Interviewer: A lone tryptophan sits on a helix at this site, which also offers tyrosines, histidines and acidic side chains. The target is a putative acetyltransferase from Devosia: MSDSEILVRHARSSDSADIKALLDRSWRTHWAPHLDMGAWARYEAARPVEAYVDVYLGAMMVAERGGVVVGMYHLDDGMLHAIHVDSWAIGTGVGTVMMKEAERAGARRLDVRAFNARARAFYASRGWVEIDEHEDTEMGTPVRSIIMERL

The binder is a nanobody, and it starts as: EVQLVESGGGLVQPGGSLRLSCAASGRTLSIHYMAWFRQAPGQEREFVAGIKWIRIELLYADSVRGRFTNSRDNSKNTLYLQMNSLRAEDTAVYYCAAIERGKYVYGDDPEEYDYWGQGTLVTVSS

A model of the two together, with the target as the first chain:
Amino acid sequence: MSDSEILVRHARSSDSADIKALLDRSWRTHWAPHLDMGAWARYEAARPVEAYVDVYLGAMMVAERGGVVVGMYHLDDGMLHAIHVDSWAIGTGVGTVMMKEAERAGARRLDVRAFNARARAFYASRGWVEIDEHEDTEMGTPVRSIIMERL
Amino acid sequence: EVQLVESGGGLVQPGGSLRLSCAASGRTLSIHYMAWFRQAPGQEREFVAGIKWIRIELLYADSVRGRFTNSRDNSKNTLYLQMNSLRAEDTAVYYCAAIERGKYVYGDDPEEYDYWGQGTLVTVSS
């Protein structure tokens, strides 16, 4: 059976809850294990996913498979602010489809946490180059981040 | 050197709205955090709203949460503050500020900021 086609489209207001849930799962799965309990508490109090989606939904793209939102990305003027595949859909081609679409639309720069080896390897495999490293925080916890560019 | 220029201040009635802009120029690629602060006469400068840049995170003071919205336009290097449901206690000079790359701790301490605009006056009065 062929997999359902992955459709990349503009986010709609009806996608808001699904995008928020996807981003929350992504943070809890991929960021939270590298952070301290203070970061968890600040995340719960600040609700950063809700704030982000409430402002930027109209600039988001979603990847849909079989009527289900399985990924999202946010691109503005060459800056790829976010790209996430829902945890259960990782390794099924969704990330590649979204990344290809973002690259065609002009994505040239992104920031990836140094601890995210899987993402760094994925971007490198697509020709993205690590050009700088800087200190940042994730919900108040010190982290290192890597700036990557596509030439 | 980074230059920040605020605009959009003015006189408005309670319940009204204003949109402030902060245009950034110069070595703007080195900026990773931007925020709005405000200062009323006789008061200390206080944090209003901030935005972490590449990995977007929107931060608000409790007194403005739900009324003010912070956003940034990459193509114009401009930070916006949409202020709705304005109250007399929102009267202040509003400052745009930025932090260069480096460790970021909450962002509500003015001492952490490397660059400041000259300010724009917002007056909320009947």

With each chain numbered sequentially, not by an antibody scheme, how do they meet?

Designer: The binder's CDR2 reaches that tryptophan, Trp31, along with the target's Tyr52, Tyr56, His81 and Asp111. CDR1 and CDR3 lie near target His134. Every structure and outcome here comes from prediction, with nothing measured at the bench.

Interviewer: The starting design is our template until a mutant outranks it. What about arginine in place of Ile54, which rests on target Met79, Leu110 and Asp111 and hydrogen-bonds through its backbone to His81?

Designer: Predicted affinity rises, and this mutant becomes the template. Arg54 keeps the backbone bond, forms a salt bridge with target Asp111, hydrogen-bonds to His134 and touches Ile147. A positive charge probably suits the aspartate better than plain hydrocarbon does.

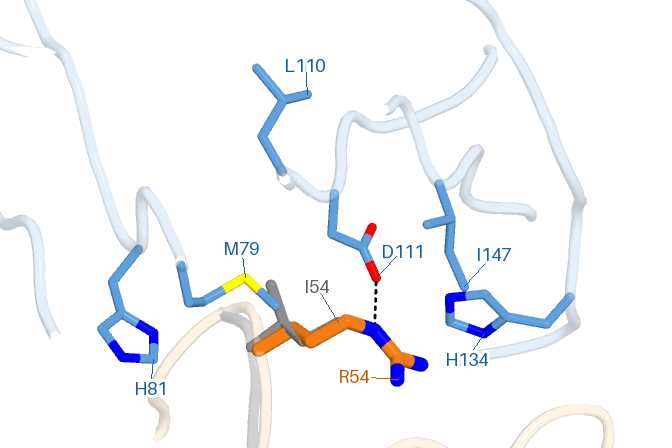
Arginine (orange) in place of Ile54 (gray), with target residues including Met79, His81 and Asp111 in blue. In every panel, a dashed line is a polar contact in that particular model; the description keeps to bonds found in a majority of the models.

Interviewer: Take leucine in place of Ile51, tyrosine in place of Arg55 and phenylalanine in place of Ile56. On the target, Ile51 grazes Tyr56, Arg55 meets Trp31 and Asp111, and Ile56 nestles among Tyr52, Tyr56 and His81.

Designer: That ranks far worse, with no reliable placement of the binder. Adjacent new rings may crowd CDR2, though no single swap can be blamed.

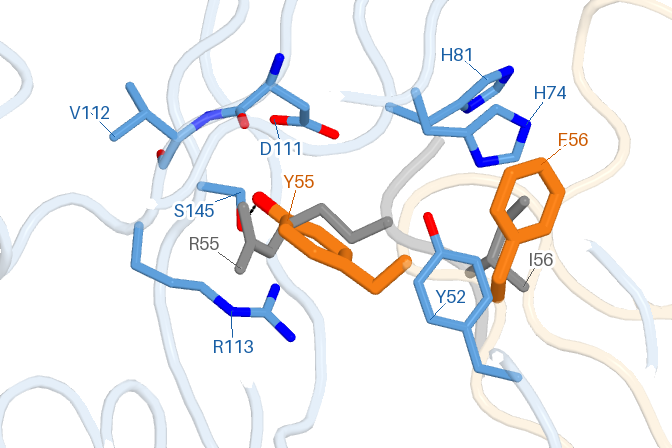
Tyrosine in place of Arg55 and phenylalanine in place of Ile56, near target Tyr52, His81 and Asp111.

Interviewer: And tyrosine in place of Leu29, aspartate in place of Leu58 and glycine in place of Lys103? Leu29 contacts target Arg109, Leu58 covers Ala51 and Val55, and Lys103 brushes Glu135.

Designer: Predicted affinity falls sharply, and the binding mode becomes uncertain. Putting a charge against that nonpolar helical patch is one plausible cost.

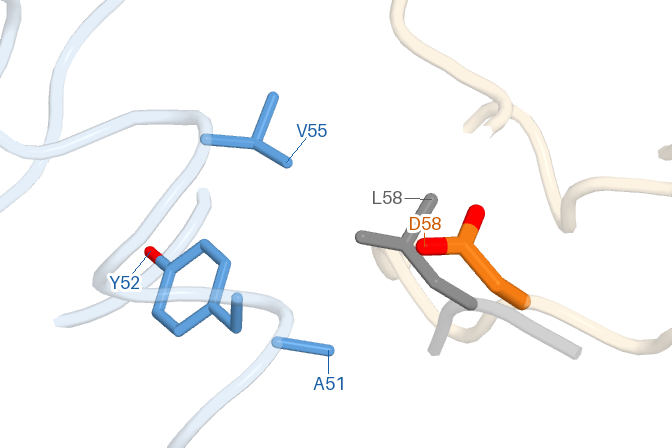
Aspartate in place of Leu58, beside target Ala51, Tyr52 and Val55.

Interviewer: What does serine in place of Ile56 do alone, among the target's Tyr52, Tyr56 and His81?

Designer: It is computed to be strongly unfavorable, leaving no trustworthy pose. Those rings apparently need a nonpolar partner, and serine is small and polar.

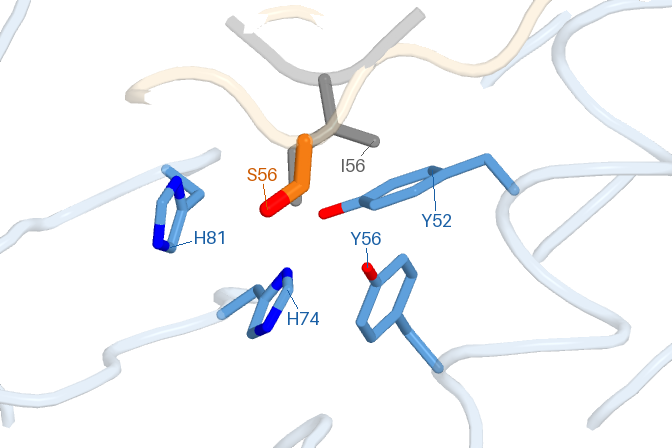
Serine in place of Ile56, with target Tyr52, Tyr56, His74 and His81.

Interviewer: Consider alanine in place of Leu29, tyrosine in place of Arg54 and alanine in place of Leu58. Their target partners include Arg109, Asp111 and Val55, respectively.

Designer: The mutant ranks far worse and cannot be placed with confidence. It likely suffers from giving up both the salt bridge and nonpolar bulk.

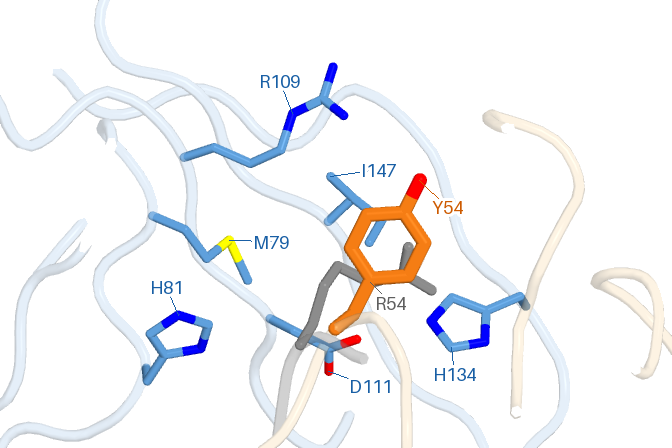
Tyrosine in place of Arg54, near target Met79, His81 and Asp111.

Interviewer: How about leucine in place of Arg55, tryptophan in place of Leu58 and phenylalanine in place of Gly102? Arg55 lies against target Trp31, Leu58 against Ala51 and Val55, and Gly102 skims His134 and Glu135.

Designer: Predicted affinity drops steeply. With no dependable pose, I can only suggest that the large rings are hard to accommodate.

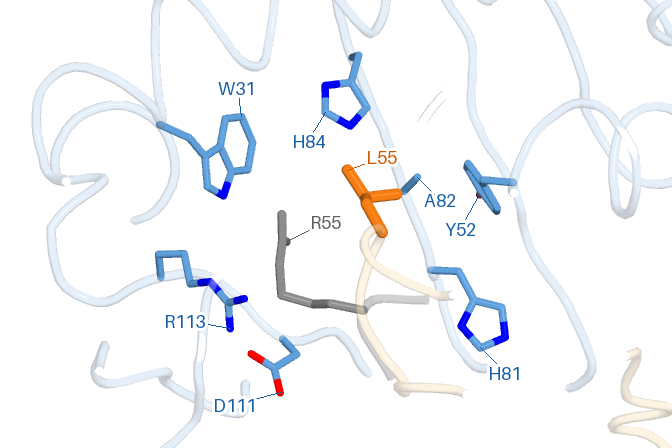
Leucine in place of Arg55, overlaid on the template's pose, with target Trp31, Asp111 and Arg113.

Interviewer: Now valine in place of Arg55, leucine in place of Ile56 and glutamate in place of Tyr104. Arg55 bonds to target Asp111's backbone, Ile56 sits among the rings, and Tyr104 leans on Thr137 and Pro142.

Designer: This ranks far worse. Leu56 keeps the same partners, but Val55 only grazes target His81, and Glu104 hardly reaches Glu135 and Thr137. Binder Tyr106 gains Thr137, while Arg54 loses Ile147. Thinner packing at 55 and 104 may explain the decline.

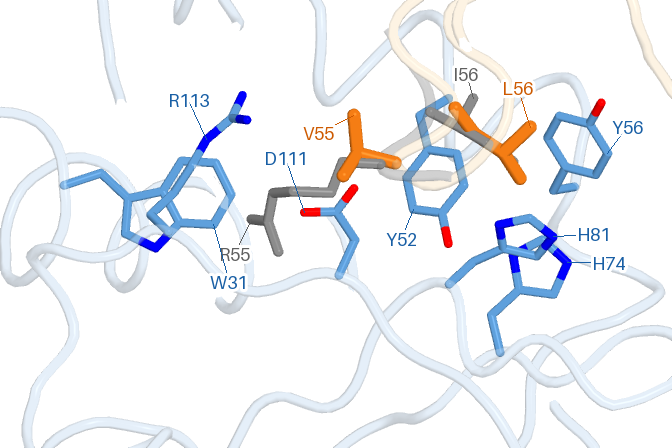
Valine in place of Arg55 and leucine in place of Ile56, with target Trp31, Tyr52 and His81.

Interviewer: What of serine in place of Lys103, which only brushes target Glu135?

Designer: Predicted affinity is essentially unchanged, so the template stays. Ser103 lightly touches target Thr137. Binder Tyr106 gains a hydrogen bond to Arg42, while Arg101 loses its packing with His134 and Tyr104 with Thr137. These shifts may cancel.

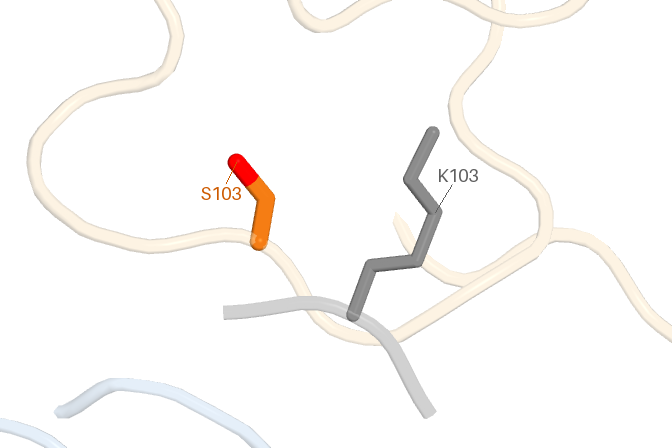
Serine in place of Lys103, with the template overlaid on the new pose and no target residue close enough to draw.

Interviewer: Suppose we have arginine in place of Lys52, valine in place of Leu58 and proline in place of Gly102. Lys52 forms a salt bridge with target Asp136 and hydrogen-bonds to Thr137, Leu58 covers Val55, and Gly102 skims His134.

Designer: The combination is computed to be highly unfavorable, and its pose is unresolved. Arginine preserves the charge but perhaps not lysine's bonding geometry, and proline could distort CDR3.

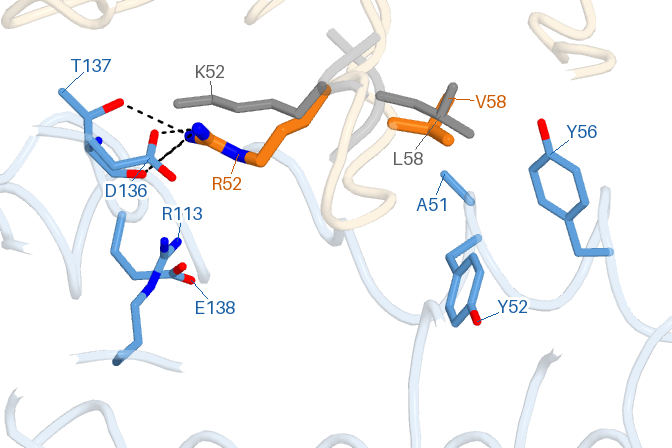
Arginine in place of Lys52 and valine in place of Leu58, with target Ala51, Asp136 and Thr137.

Interviewer: Then tyrosine in place of Trp53, proline in place of Arg101 and arginine in place of Gly102? Trp53 grazes target His81, Arg101 pairs with Asp132 and rests on His134, and Gly102 lies near Glu135.

Designer: It ranks about level and is not kept. Tyr53 meets target Met79 and makes a backbone hydrogen bond to His81, Pro101 scarcely reaches His134, and Arg102 finds no lasting partner. The Asp132 salt bridge seems dispensable, or else its loss is offset.

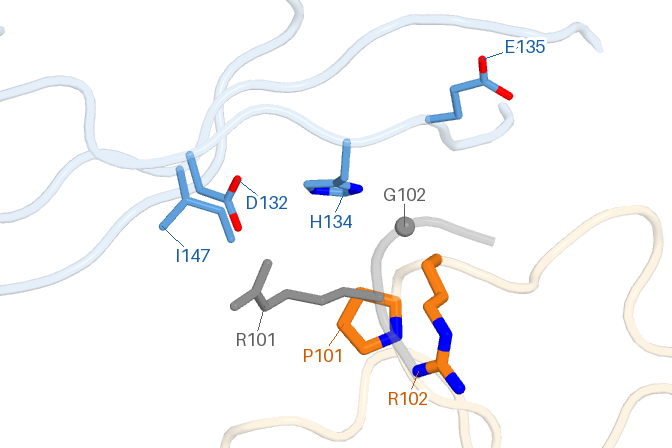
Proline in place of Arg101 and arginine in place of Gly102, near target Asp132, His134 and Glu135.

Interviewer: Next is phenylalanine in place of Ile56, phenylalanine in place of Glu57 and asparagine in place of Val105. Ile56 contacts the target's tyrosines, Glu57 brushes Thr137 and Met139, and Val105 brushes Thr137.

Designer: Predicted affinity falls a long way, and no clear pose emerges. Both mutants carrying Phe56 fare badly, hinting that a ring fits poorly there, but neither isolates it.

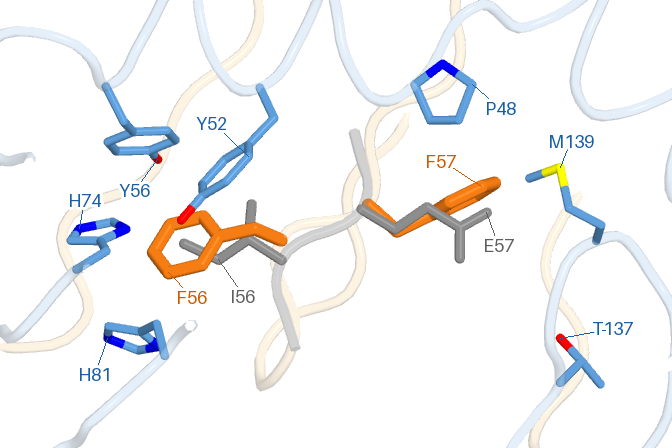
Phenylalanine in place of both Ile56 and Glu57, with target Tyr52, Tyr56 and Met139.

Interviewer: What happens with lysine in place of Arg55, tyrosine in place of Leu58 and alanine in place of Gly102? The old residues lie by target Trp31, Val55 and His134, respectively.

Designer: That ranks far worse, without a credible pose to explain why. Lysine and alanine are modest changes, so tyrosine's bulk at the helix is a reasonable suspect.

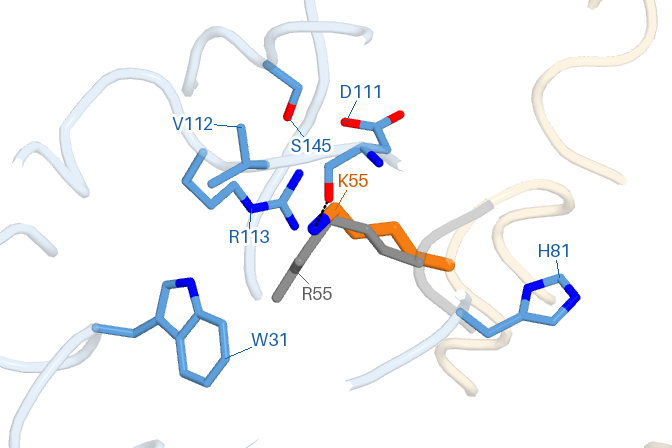
Lysine in place of Arg55, beside target Trp31, Asp111 and Arg113.

Interviewer: And aspartate in place of Arg54, arginine in place of Ile56 and arginine in place of Tyr106? Arg54 pairs with target Asp111, Ile56 meets the rings, and Tyr106 just reaches Gly140.

Designer: Together they are computed to be very unfavorable, and the binder's position is uncertain. Asp54 would probably repel target Asp111, while Arg56 would bring charge into a spot that suits hydrocarbon.

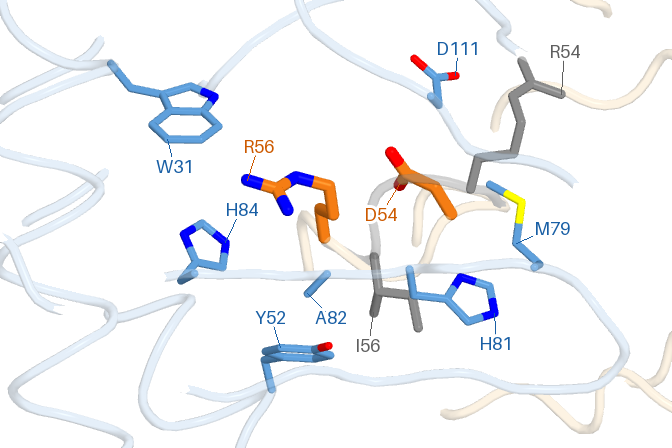
Aspartate in place of Arg54 and arginine in place of Ile56, with target Tyr52, His81 and Asp111.

Interviewer: Take isoleucine in place of Leu58, and leucine in place of both Arg101 and Tyr104. On the target, Leu58 touches Ala51 and Val55, Arg101 touches Asp132 and His134, and Tyr104 touches Thr137 and Pro142.

Designer: This ranks better, and all three swaps join Arg54 in the template. Ile58 adds target Tyr56, which binder Ile51 now also presses against. Leu101 keeps His134 without the salt bridge, and Leu104 adds Asp136. Binder Arg54 loses its hydrogen bond to His134, and binder Asn74 its backbone-mediated bonds with target Asp76. Broader packing plausibly outweighs those losses, though the credit cannot be divided.

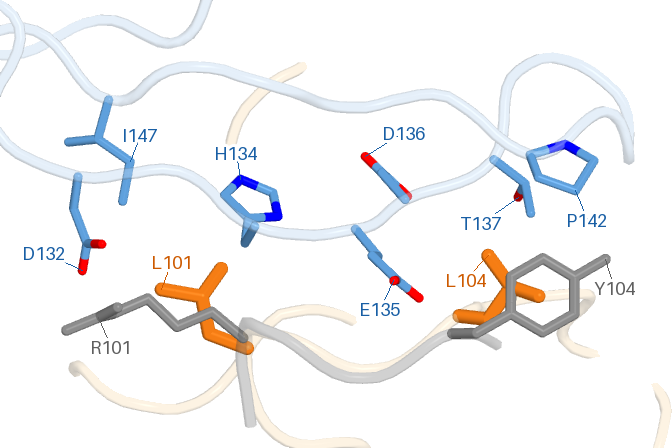
Leucine in place of both Arg101 and Tyr104, with target His134, Asp136, Thr137 and Pro142.

Interviewer: How about threonine in place of Ile56, isoleucine in place of Lys103 and histidine in place of Asp108? Ile56 still sits among the rings, Lys103 grazes target Glu135 and Asp136, and Asp108 has no stable contact.

Designer: Predicted affinity falls markedly. Thr56 holds target Tyr52 and His81 but loses Tyr56, as does binder Ile51. Ile103 only skims Glu135, and His108 stays unengaged. As with serine, a smaller, more polar residue at 56 is the likely cause.

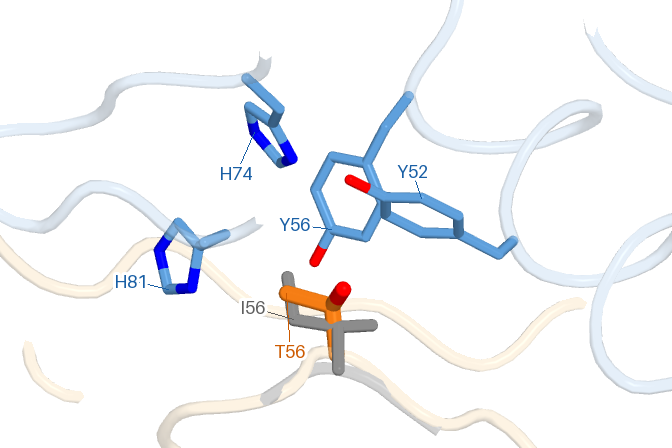
Threonine in place of Ile56, with target Tyr52, Tyr56 and His81.

Interviewer: Consider proline in place of Ile51, threonine in place of Ile58 and phenylalanine in place of Gly102. Both isoleucines contact target Tyr56, and Gly102 brushes His134 and Glu135.

Designer: The mutant ranks far worse and yields no convincing pose. Proline may disturb the strand leading into CDR2, threonine offers less nonpolar surface, and phenylalanine may lack room.

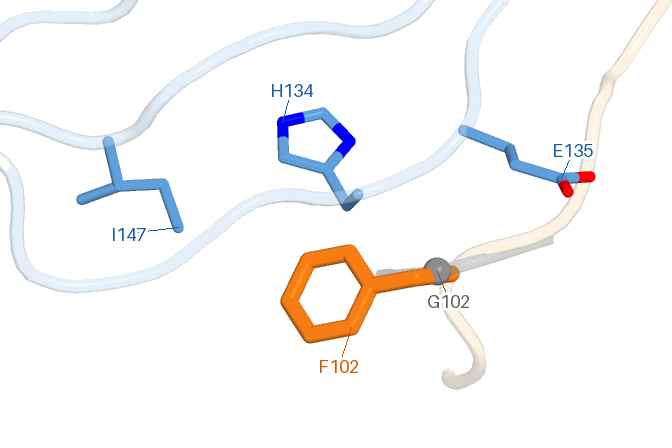
Phenylalanine in place of Gly102, overlaid on the template's pose, near target His134, Glu135 and Ile147.

Interviewer: What about tryptophan in place of Leu101, glycine in place of Lys103 and phenylalanine in place of Tyr106? Leu101 rests on target His134, Lys103 grazes Glu135 and Asp136, and Tyr106 now leans on Thr137.

Designer: It is computed to be unfavorable, though less severely. Trp101 touches target His134 and Ile147, Gly103 makes no consistent contact, and Phe106 shifts to Arg42 and Gly140. These contacts don't clearly explain the decline.

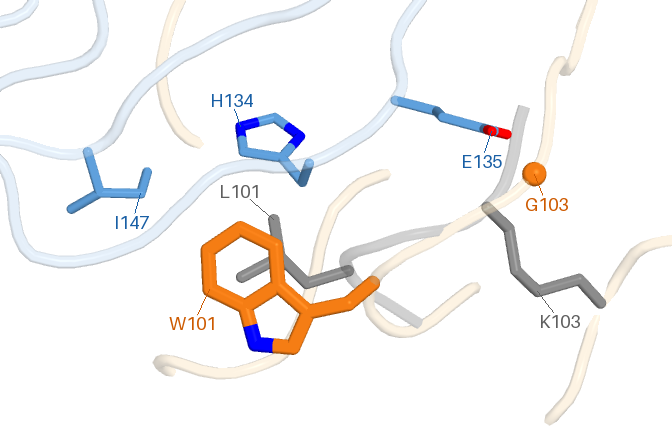
Tryptophan in place of Leu101 and glycine in place of Lys103, with target His134, Glu135 and Ile147.

Interviewer: And asparagine in place of His32, isoleucine in place of Arg55 and glutamate in place of Pro110? His32 hydrogen-bonds to target Asp136, Arg55 bonds to Asp111's backbone while close to Arg113, and Pro110 has no regular partner.

Designer: Predicted affinity rises, and the swaps are kept. Ile55 lies against target Trp31, Asp111 and Arg113. Asn32 only brushes His134 and Asp136, Glu110 remains unengaged, and binder Glu57 gains a hydrogen bond to target Met139's backbone. Trading charge repulsion for packing may help. Still, leucine and valine also remove that charge and appear in much poorer mutants, so side-chain shape or the accompanying swaps probably matter too.

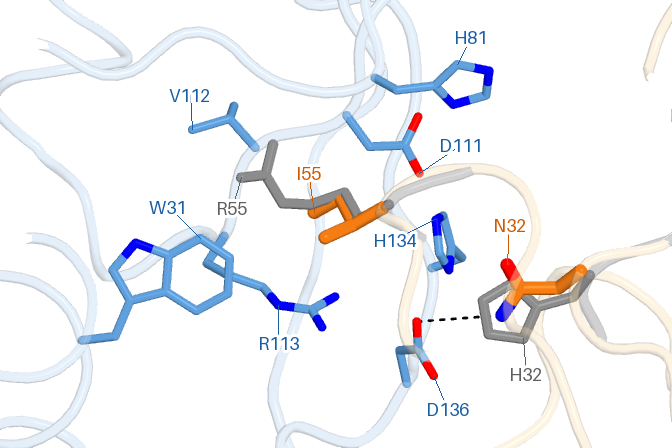
Isoleucine in place of Arg55 and asparagine in place of His32, with target Trp31, Arg113 and Asp136.

Interviewer: Which design ranks best overall?

Designer: That one, carrying Asn32, Arg54, Ile55, Ile58, Leu101, Leu104 and Glu110. It ranks far better than the start, and its interface is confidently predicted. The sequence is: EVQLVESGGGLVQPGGSLRLSCAASGRTLSINYMAWFRQAPGQEREFVAGIKWRIIEILYADSVRGRFTNSRDNSKNTLYLQMNSLRAEDTAVYYCAAIELGKLVYGDDEEEYDYWGQGTLVTVSS

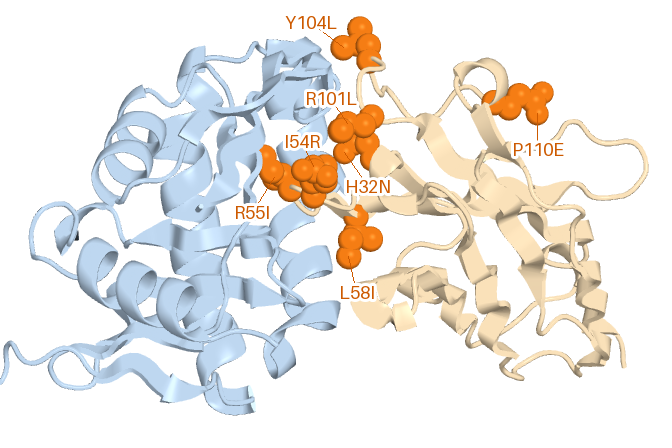
The final complex, with the target pale blue, the binder pale orange and side chains that differ from the start as orange spheres.

Interviewer: So what does this target want from a binder?

Designer: The predictions favor an interface carried by CDR2, with positive charges facing the target's aspartates: Arg54 at Asp111 and Lys52 at Asp136. They favor isoleucine at binder position 55 against Trp31, at 56 among Tyr52, Tyr56 and His81, and at 58 over Ala51, Val55 and Tyr56. In CDR3, leucines at 101 and 104 cover target His134 and the Thr137 and Pro142 surface, while framework Arg72 and Asn74 add hydrogen bonds. The evidence is cleanest for Arg54 and Ile56, where single swaps isolate the effect.

The predictions disfavor a small polar residue at 56. Less certainly, because those swaps come in groups, they argue against rings at 54 through 58, acid at 54 or 58, charge at 56, and shrinking the nonpolar side chain that covers the target's helix from position 58.